# Designing a minibinder for a phage tail tube assembly chaperone

The target is a phage tail tube assembly chaperone from Limosilactobacillus.

Target sequence: MKIDTTPLGIGKQSIEVNGSWGEIDQADELMISLYSIDAAGDNIVAGLKAERTLMKQAMEFFKNIFHLDKKQADQIYNKVDGQVMNLYITYVCGLIKGASEQSFAKFKESLKGENETDPKGELEKANE

Starting binder sequence: SKEEYVRALGRKFIKKTMESKSPAAAQVQRIGITLVNLGAEETLDRAERRLKAIKEFTGDETVDEFLDMVRELKEFLEKEDKLN

Computed backbone of the complex, before any changes:
């Protein structure tokens, strides 16, 4: 599958990824780490530790699936914005788990939702 | 459904944080991603506790808007359960 890498600023528009069972396993581990930050609850230190774990795992994941060299890994770690990285983790893991290929820009628009109205509002639009 | 309300809240979190220059925006956005992807009512208590921690750590008063949204949805869903 082709994964859009333009958000990473590594000089490539896309990279081909196999989506092996091992890559799927790593994608699951990464998404679990993301969801697990909430398990810290109101504990500030536990929350910070969980966030650091997510970042370390994301960097290892991208290094493995994209075969990054040191310069590329340093570019991502030092230059990519945290909000972009949040969404990019979700984007890549989704593709590896079988989501339809799309650009990162299109993925972001789908999350904001053409349908940001409440579910009742969406239902009324569909019926018109 | 309750799932659709939770997912809609998560999308609102993502949209508002993408427009925000707040120091807390990235952390609040991750909560939004979790709400969208899990879409489960039980994630609302976790979201509230995380938002309180984020506000305390960052001192960012804009987090209160997100806290209010979570509390309002929790109250709405509780009232629906009592009516059914």
């Amino acid at each position: 599958m082709k994964i859009d890498t333009t958000p990473l600023g590594i000089g490539k528009q896309s990279i081909e990824v196999n989506g092996s069972w091992g890559e799927i396993d790593q994608a699951d581990e990464l998404m679990i780490s993301l969801y697990s930050i909430d398990a810290a609850g109101d504990n500030i230190v536990a929350g910070l530790k969980a966030e650091r774990t997510l970042m370390k795992q994301a960097m290892e994941f991208f290094k493995n699936i994209f075969h990054l060299d040191k310069k590329q890994a340093d570019q991502i770690y030092n230059k990519v914005d945290g909000q972009v990285m949040n969404l990019y983790i979700t984007y890549v893991c989704g593709l590896i788990k079988g989501a339809s290929e799309q650009s990162f820009a299109k993925f972001k628009e789908s999350l904001k939702g053409e349908n940001e109205t409440d579910p009742k509002g969406e239902l009324e639009k569909a019926n018109e | 459904s309750k799932e659709e309300y939770v997912r809609a809240l998560g999308r609102k979190f993502i949209k508002k944080t993408m427009e925000s220059k707040s120091p807390a925006a990235a952390q609040v956005q991750r909560i939004g991603i979790t709400l969208v992807n899990l879409g489960a009512e039980e994630t609302l208590d976790r979201a509230e506790r995380r938002l309180k921690a984020i506000k305390e750590f960052t001192g960012d008063e804009t987090v209160d808007e997100f806290l209010d949204m979570v509390r309002e949805l929790k109250e709405f869903l509780e009232k629906e359960d009592k009516l059914n």

All structures and binding outcomes here are computed predictions, not measurements.

## Mutant 1

What does E4->K + L38->I do, given that binder E4 has no lasting target contact and binder L38 rests against target Y35?

Predicted affinity is essentially unchanged, so the starting design remains the running best. Binder I38 still meets target Y35, suggesting that either aliphatic side chain fits. Elsewhere, binder R50 gains a hydrogen bond to the target's N43 backbone, while binder I33 loses contact with target L87.

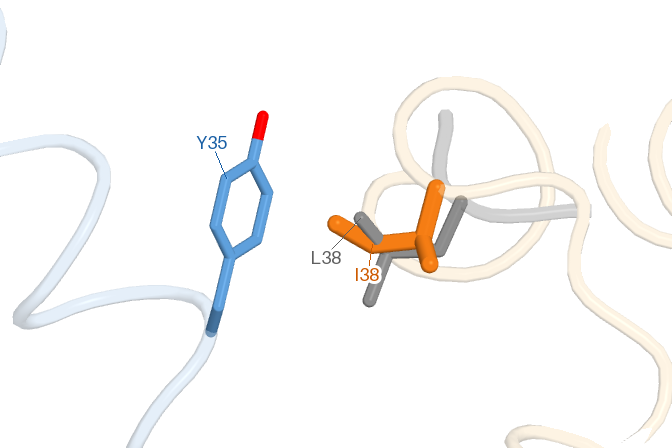
Binder L38->I beside target Y35, with the old side chain gray, the new one orange and the target blue. These views use one predicted model apiece and draw its polar contacts as dashes; the text counts only contacts that most of the models share.

## Mutant 2

Binder R30 forms a salt bridge with target E51 and a hydrogen bond with target N86. Binder R50 lies against target D38, A40 and G41, hydrogen-bonding to the G41 backbone. How does R30->N + R50->Y fare?

The pair is strongly disfavored by the calculation. No reliable bound arrangement emerges. Losing positive charge near acidic target residues is a plausible cause, but neither substitution can be singled out.

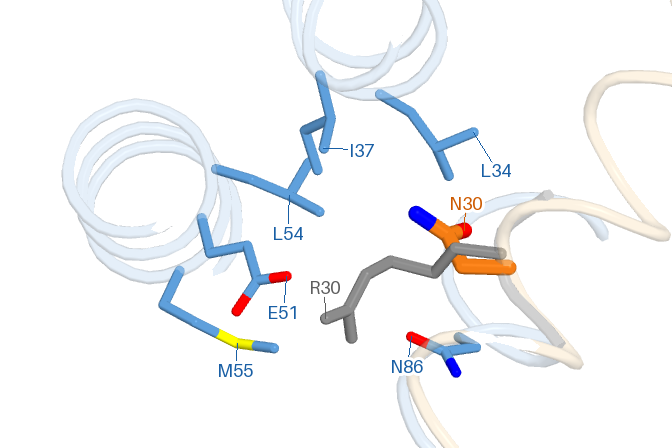
Binder R30->N, overlaid on the earlier design's pose, with target L34, I37, E51, L54, M55 and N86.

## Mutant 3

Binder N37 touches target Y35 and hydrogen-bonds to it. What follows from N37->V?

This substitution is expected to reduce affinity. Valine keeps the contact, but its nonpolar side chain cannot make the hydrogen bond. That loss probably outweighs a new contact between binder A8 and target P119.

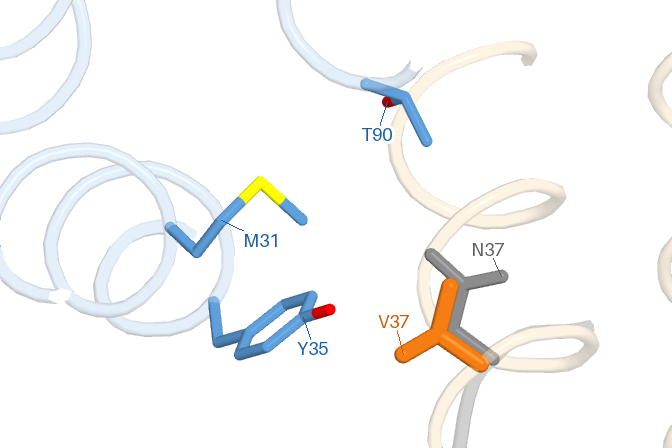
Binder N37->V with target M31, Y35 and T90.

## Mutant 4

What about S22->P + N37->H, where binder S22 sits in a loop without a steady target partner and binder N37 hydrogen-bonds to target Y35?

The pair is predicted to stabilize the complex and becomes the running best. Binder H37 keeps the hydrogen bond and also reaches target T90, while binder P22 makes no regular contact. Binder K12 gains a salt bridge to target D118, binder A25 meets target Q83, and binder R50 hydrogen-bonds to the target's N43 backbone. The polar ring may fill the site better and proline may stiffen the loop, but their contributions cannot be separated.

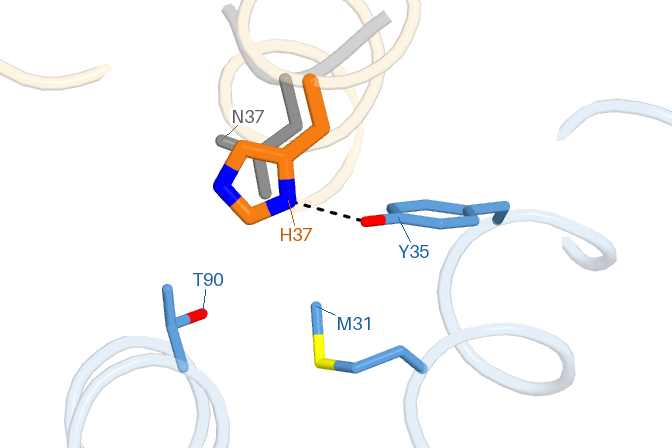
Binder N37->H with target M31, Y35 and T90.

## Mutant 5

Binder A8, in the first helix, grazes target T117, and binder L38 leans on target Y35. What comes of A8->E + L38->I?

The calculation is indifferent, and neither substitution is kept. Binder I38 again preserves the tyrosine contact, while binder E8 finds no steady partner. The salt bridge from binder K12 to target D118 disappears, hinting that it contributes little.

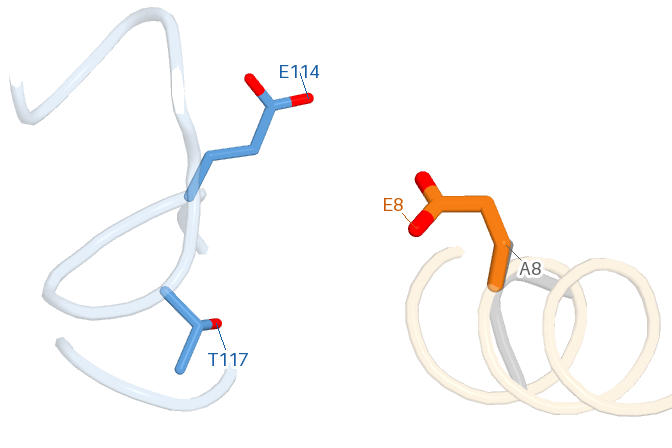
Binder A8->E near target E114 and T117.

## Mutant 6

Binder A26, in the second helix, touches target G82 and hydrogen-bonds through its backbone to target N86. What does A26->N do?

The substitution is computed to be neutral and is not adopted. Asparagine retains those contacts and adds a hydrogen bond to the target's Q83 backbone. That bond may only repay the cost of removing water from the amide.

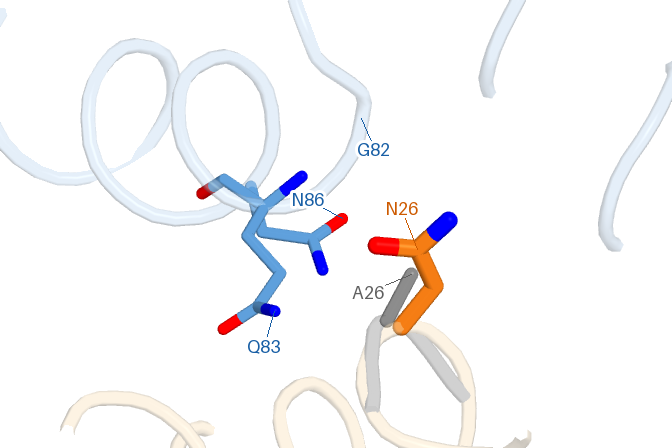
Binder A26->N with target G82, Q83 and N86.

## Mutant 7

Binder H37 hydrogen-bonds to target Y35 and touches target T90. Binder R50 lies along target D38, A40 and G41 and bonds to the target backbone at G41 and N43. How does H37->L + R50->K compare?

It is predicted to destabilize the complex severely. The binder can no longer be placed with confidence. Leucine, like valine earlier, cannot hydrogen-bond to the tyrosine, and lysine keeps arginine's charge without its broad array of hydrogen-bond donors. Either loss, or both, could be responsible.

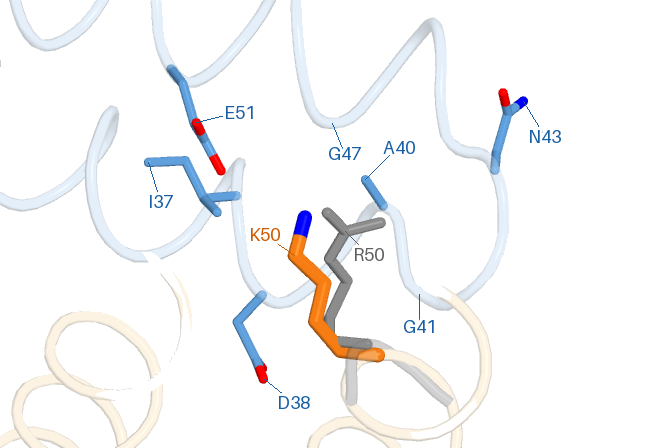
Binder R50->K among target I37, D38, A40, G41, N43, G47 and E51.

## Mutant 8

Binder loop residue K21 only brushes target Q83. What is the effect of K21->N?

The substitution is expected to enhance affinity and joins the running best. Binder N21 hydrogen-bonds to target Q83, although binder R50 loses its packing against target A40 and G41. A short amide seems better placed to meet this glutamine than a long, flexible lysine.

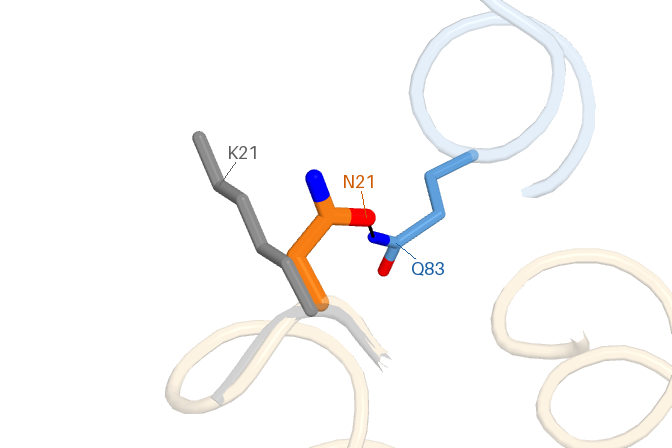
Binder K21->N beside target Q83.

## Mutant 9

With binder N21 now hydrogen-bonded to target Q83, what happens with N21->Q?

The change is computed to be unfavorable, so asparagine stays. Binder Q21 still bonds to target Q83, but the backbone of binder T17 no longer does. The extra methylene may shift the target's side chain away from that neighboring partner.

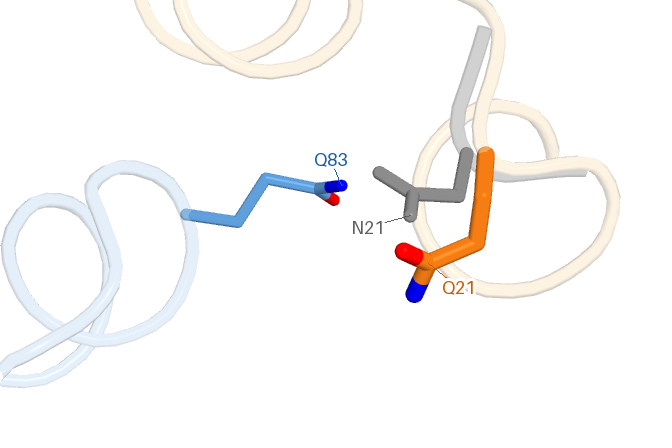
Binder N21->Q beside target Q83.

## Mutant 10

Binder T34, in the second helix, sits against target Y35. How does the design respond to T34->M?

Methionine is expected to reduce affinity sharply. Yet it keeps the tyrosine contact and reaches target D38, while binder R30 meets target L34 and binder R46 gains a salt bridge to target D38. These gains do not explain the result, though crowding by the longer side chain is one possibility.

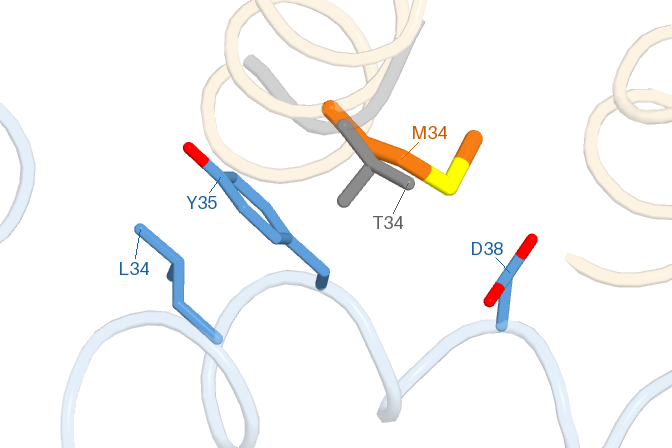
Binder T34->M with target L34, Y35 and D38.

## Mutant 11

Binder E56, in the third helix, rests on target I44. What does E56->M bring?

Predicted binding hardly moves, and the running best stands. Methionine only skims target I44, so its greater hydrophobicity probably finds little use here.

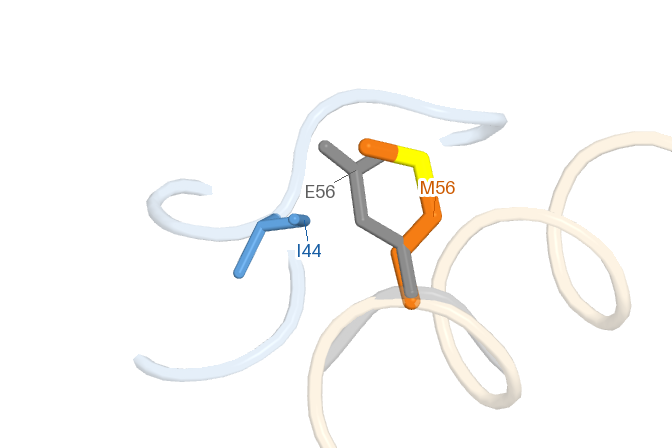
Binder E56->M beside target I44.

## Mutant 12

What happens with F76->K, given that binder F76, in the fourth helix, lies against target L123?

The calculation rates the two designs about equally, and phenylalanine stays. Lysine maintains the leucine contact and adds a hydrogen bond to the target's P119 backbone. An aromatic ring therefore appears optional at this position.

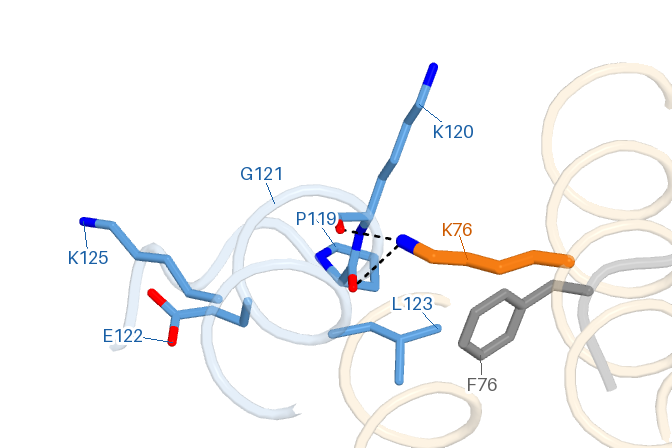
Binder F76->K with target P119 through L123 and K125.

## Mutant 13

Binder E80, also in the fourth helix, has no persistent target contact. How does E80->L fare?

It leaves computed affinity about the same and is not carried forward. Leucine likewise finds no steady partner. New contacts from binder Y5, F76 and K79 to target T117, E122 and L123, respectively, seem to add little.

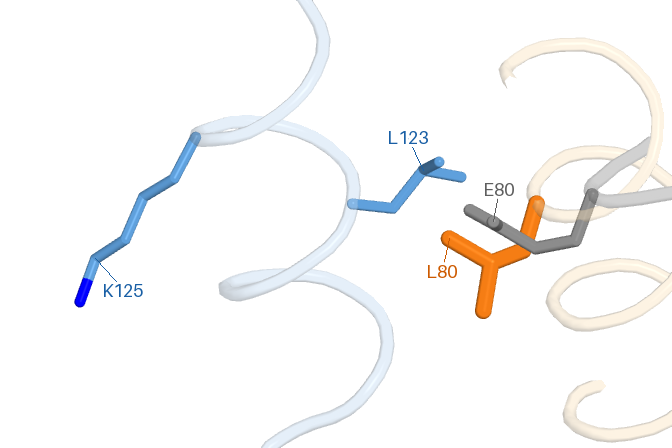
Binder E80->L near target L123 and K125.

## Mutant 14

Binder M18, in the first helix, nestles among target L87, K108 and K112. What results from M18->I?

No appreciable change in stability is predicted, so methionine remains. Isoleucine keeps target L87 and K112, loses target K108, and hydrogen-bonds through its backbone to target Q83. The loss and gain may offset each other.

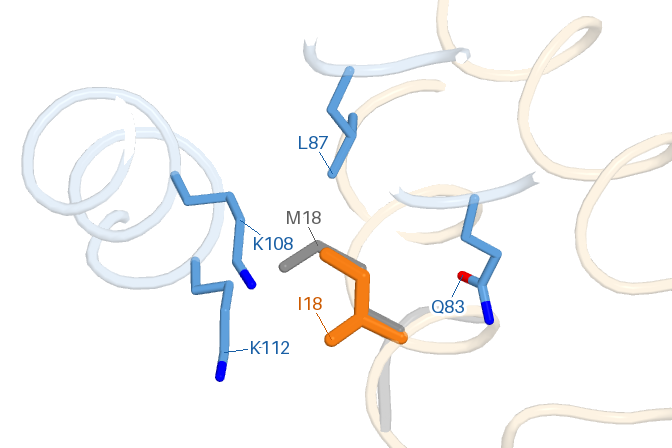
Binder M18->I with target Q83, L87, K108 and K112.

## Mutant 15

Binder L38 contacts the ring of target Y35. What does L38->W do to the complex?

Tryptophan is computed to be highly unfavorable. It makes only glancing contact with the tyrosine, although binder T34 and R50 gain contacts with target D38 and G41, respectively. Since leucine and isoleucine both fit, the large, rigid ring probably has an unsuitable shape.

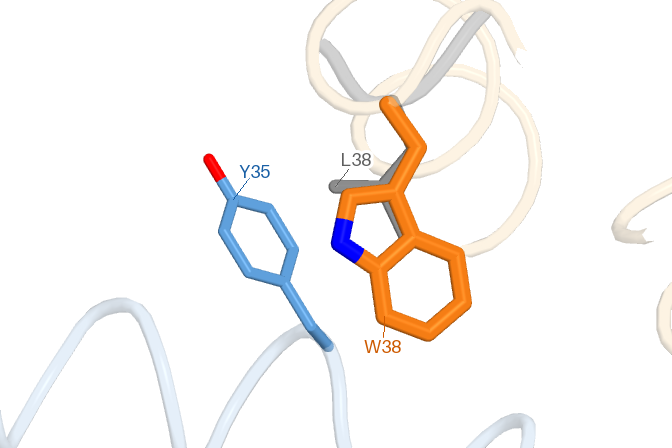
Binder L38->W beside target Y35.

## Mutant 16

Binder Q29 hydrogen-bonds to target Q83 and N86 and touches target L87. Binder R30 pairs with target E51 and also bonds to target N86. What is the outcome of Q29->R + R30->M?

The calculation heavily disfavors this pair. It yields no dependable binding geometry, so the new contacts are unknown. Disruption of the polar network around target N86 is a likely cause, but the blame cannot be assigned to either substitution.

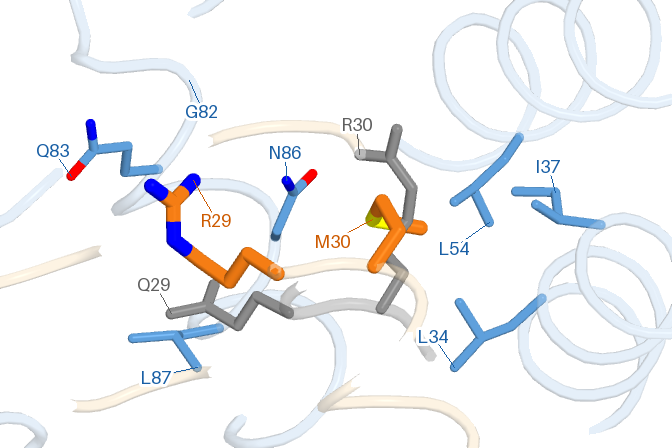
Binder Q29->R + R30->M with target L34, I37, L54, G82, Q83, N86 and L87.

## The final design and what the target wants

The overall best is mutant 8, which carries K21->N + S22->P + N37->H. It is strongly favored by the calculation over the start, and its interface is predicted with confidence.

Final binder sequence: SKEEYVRALGRKFIKKTMESNPPAAAQVQRIGITLVHLGAEETLDRAERRLKAIKEFTGDETVDEFLDMVRELKEFLEKEDKLN

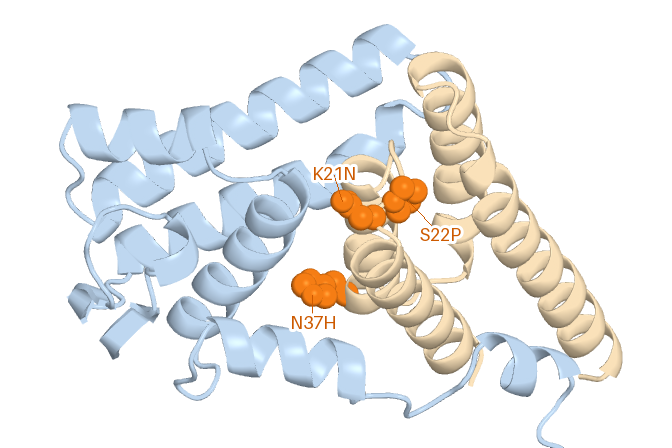
The whole final complex, with the target pale blue, the binder pale orange and the side chains that differ from the start as orange spheres.

The predictions favor a precisely fitted polar network around target Q83 and N86. The binder supplies it through a short amide at N21, the side chains of Q29 and R30, and the backbones of T17 and A26. Arginine appears well suited to binder positions 30 and 50, where it meets target E51 and the target's G41 to N43 loop, respectively, although each is replaced only alongside another substitution.

Around target Y35, the predictions favor a small side chain at binder position 34, a hydrogen-bonding one at 37 and a medium aliphatic one at 38. Histidine at 37 is favored in combination with proline at 22. Binder I14, M18, I33 and F57 provide further nonpolar contact, though of these only M18 is varied.

The calculations argue against added bulk at binder positions 34 and 38, a nonpolar residue at 37 and a longer amide at 21. The substitutions tried at binder positions 4, 8, 18, 26, 56, 76 and 80 make little predicted difference. An extra contact alone is thus a poor guide, and side chains that fit the space while preserving neighboring hydrogen bonds are the likelier route to higher predicted affinity.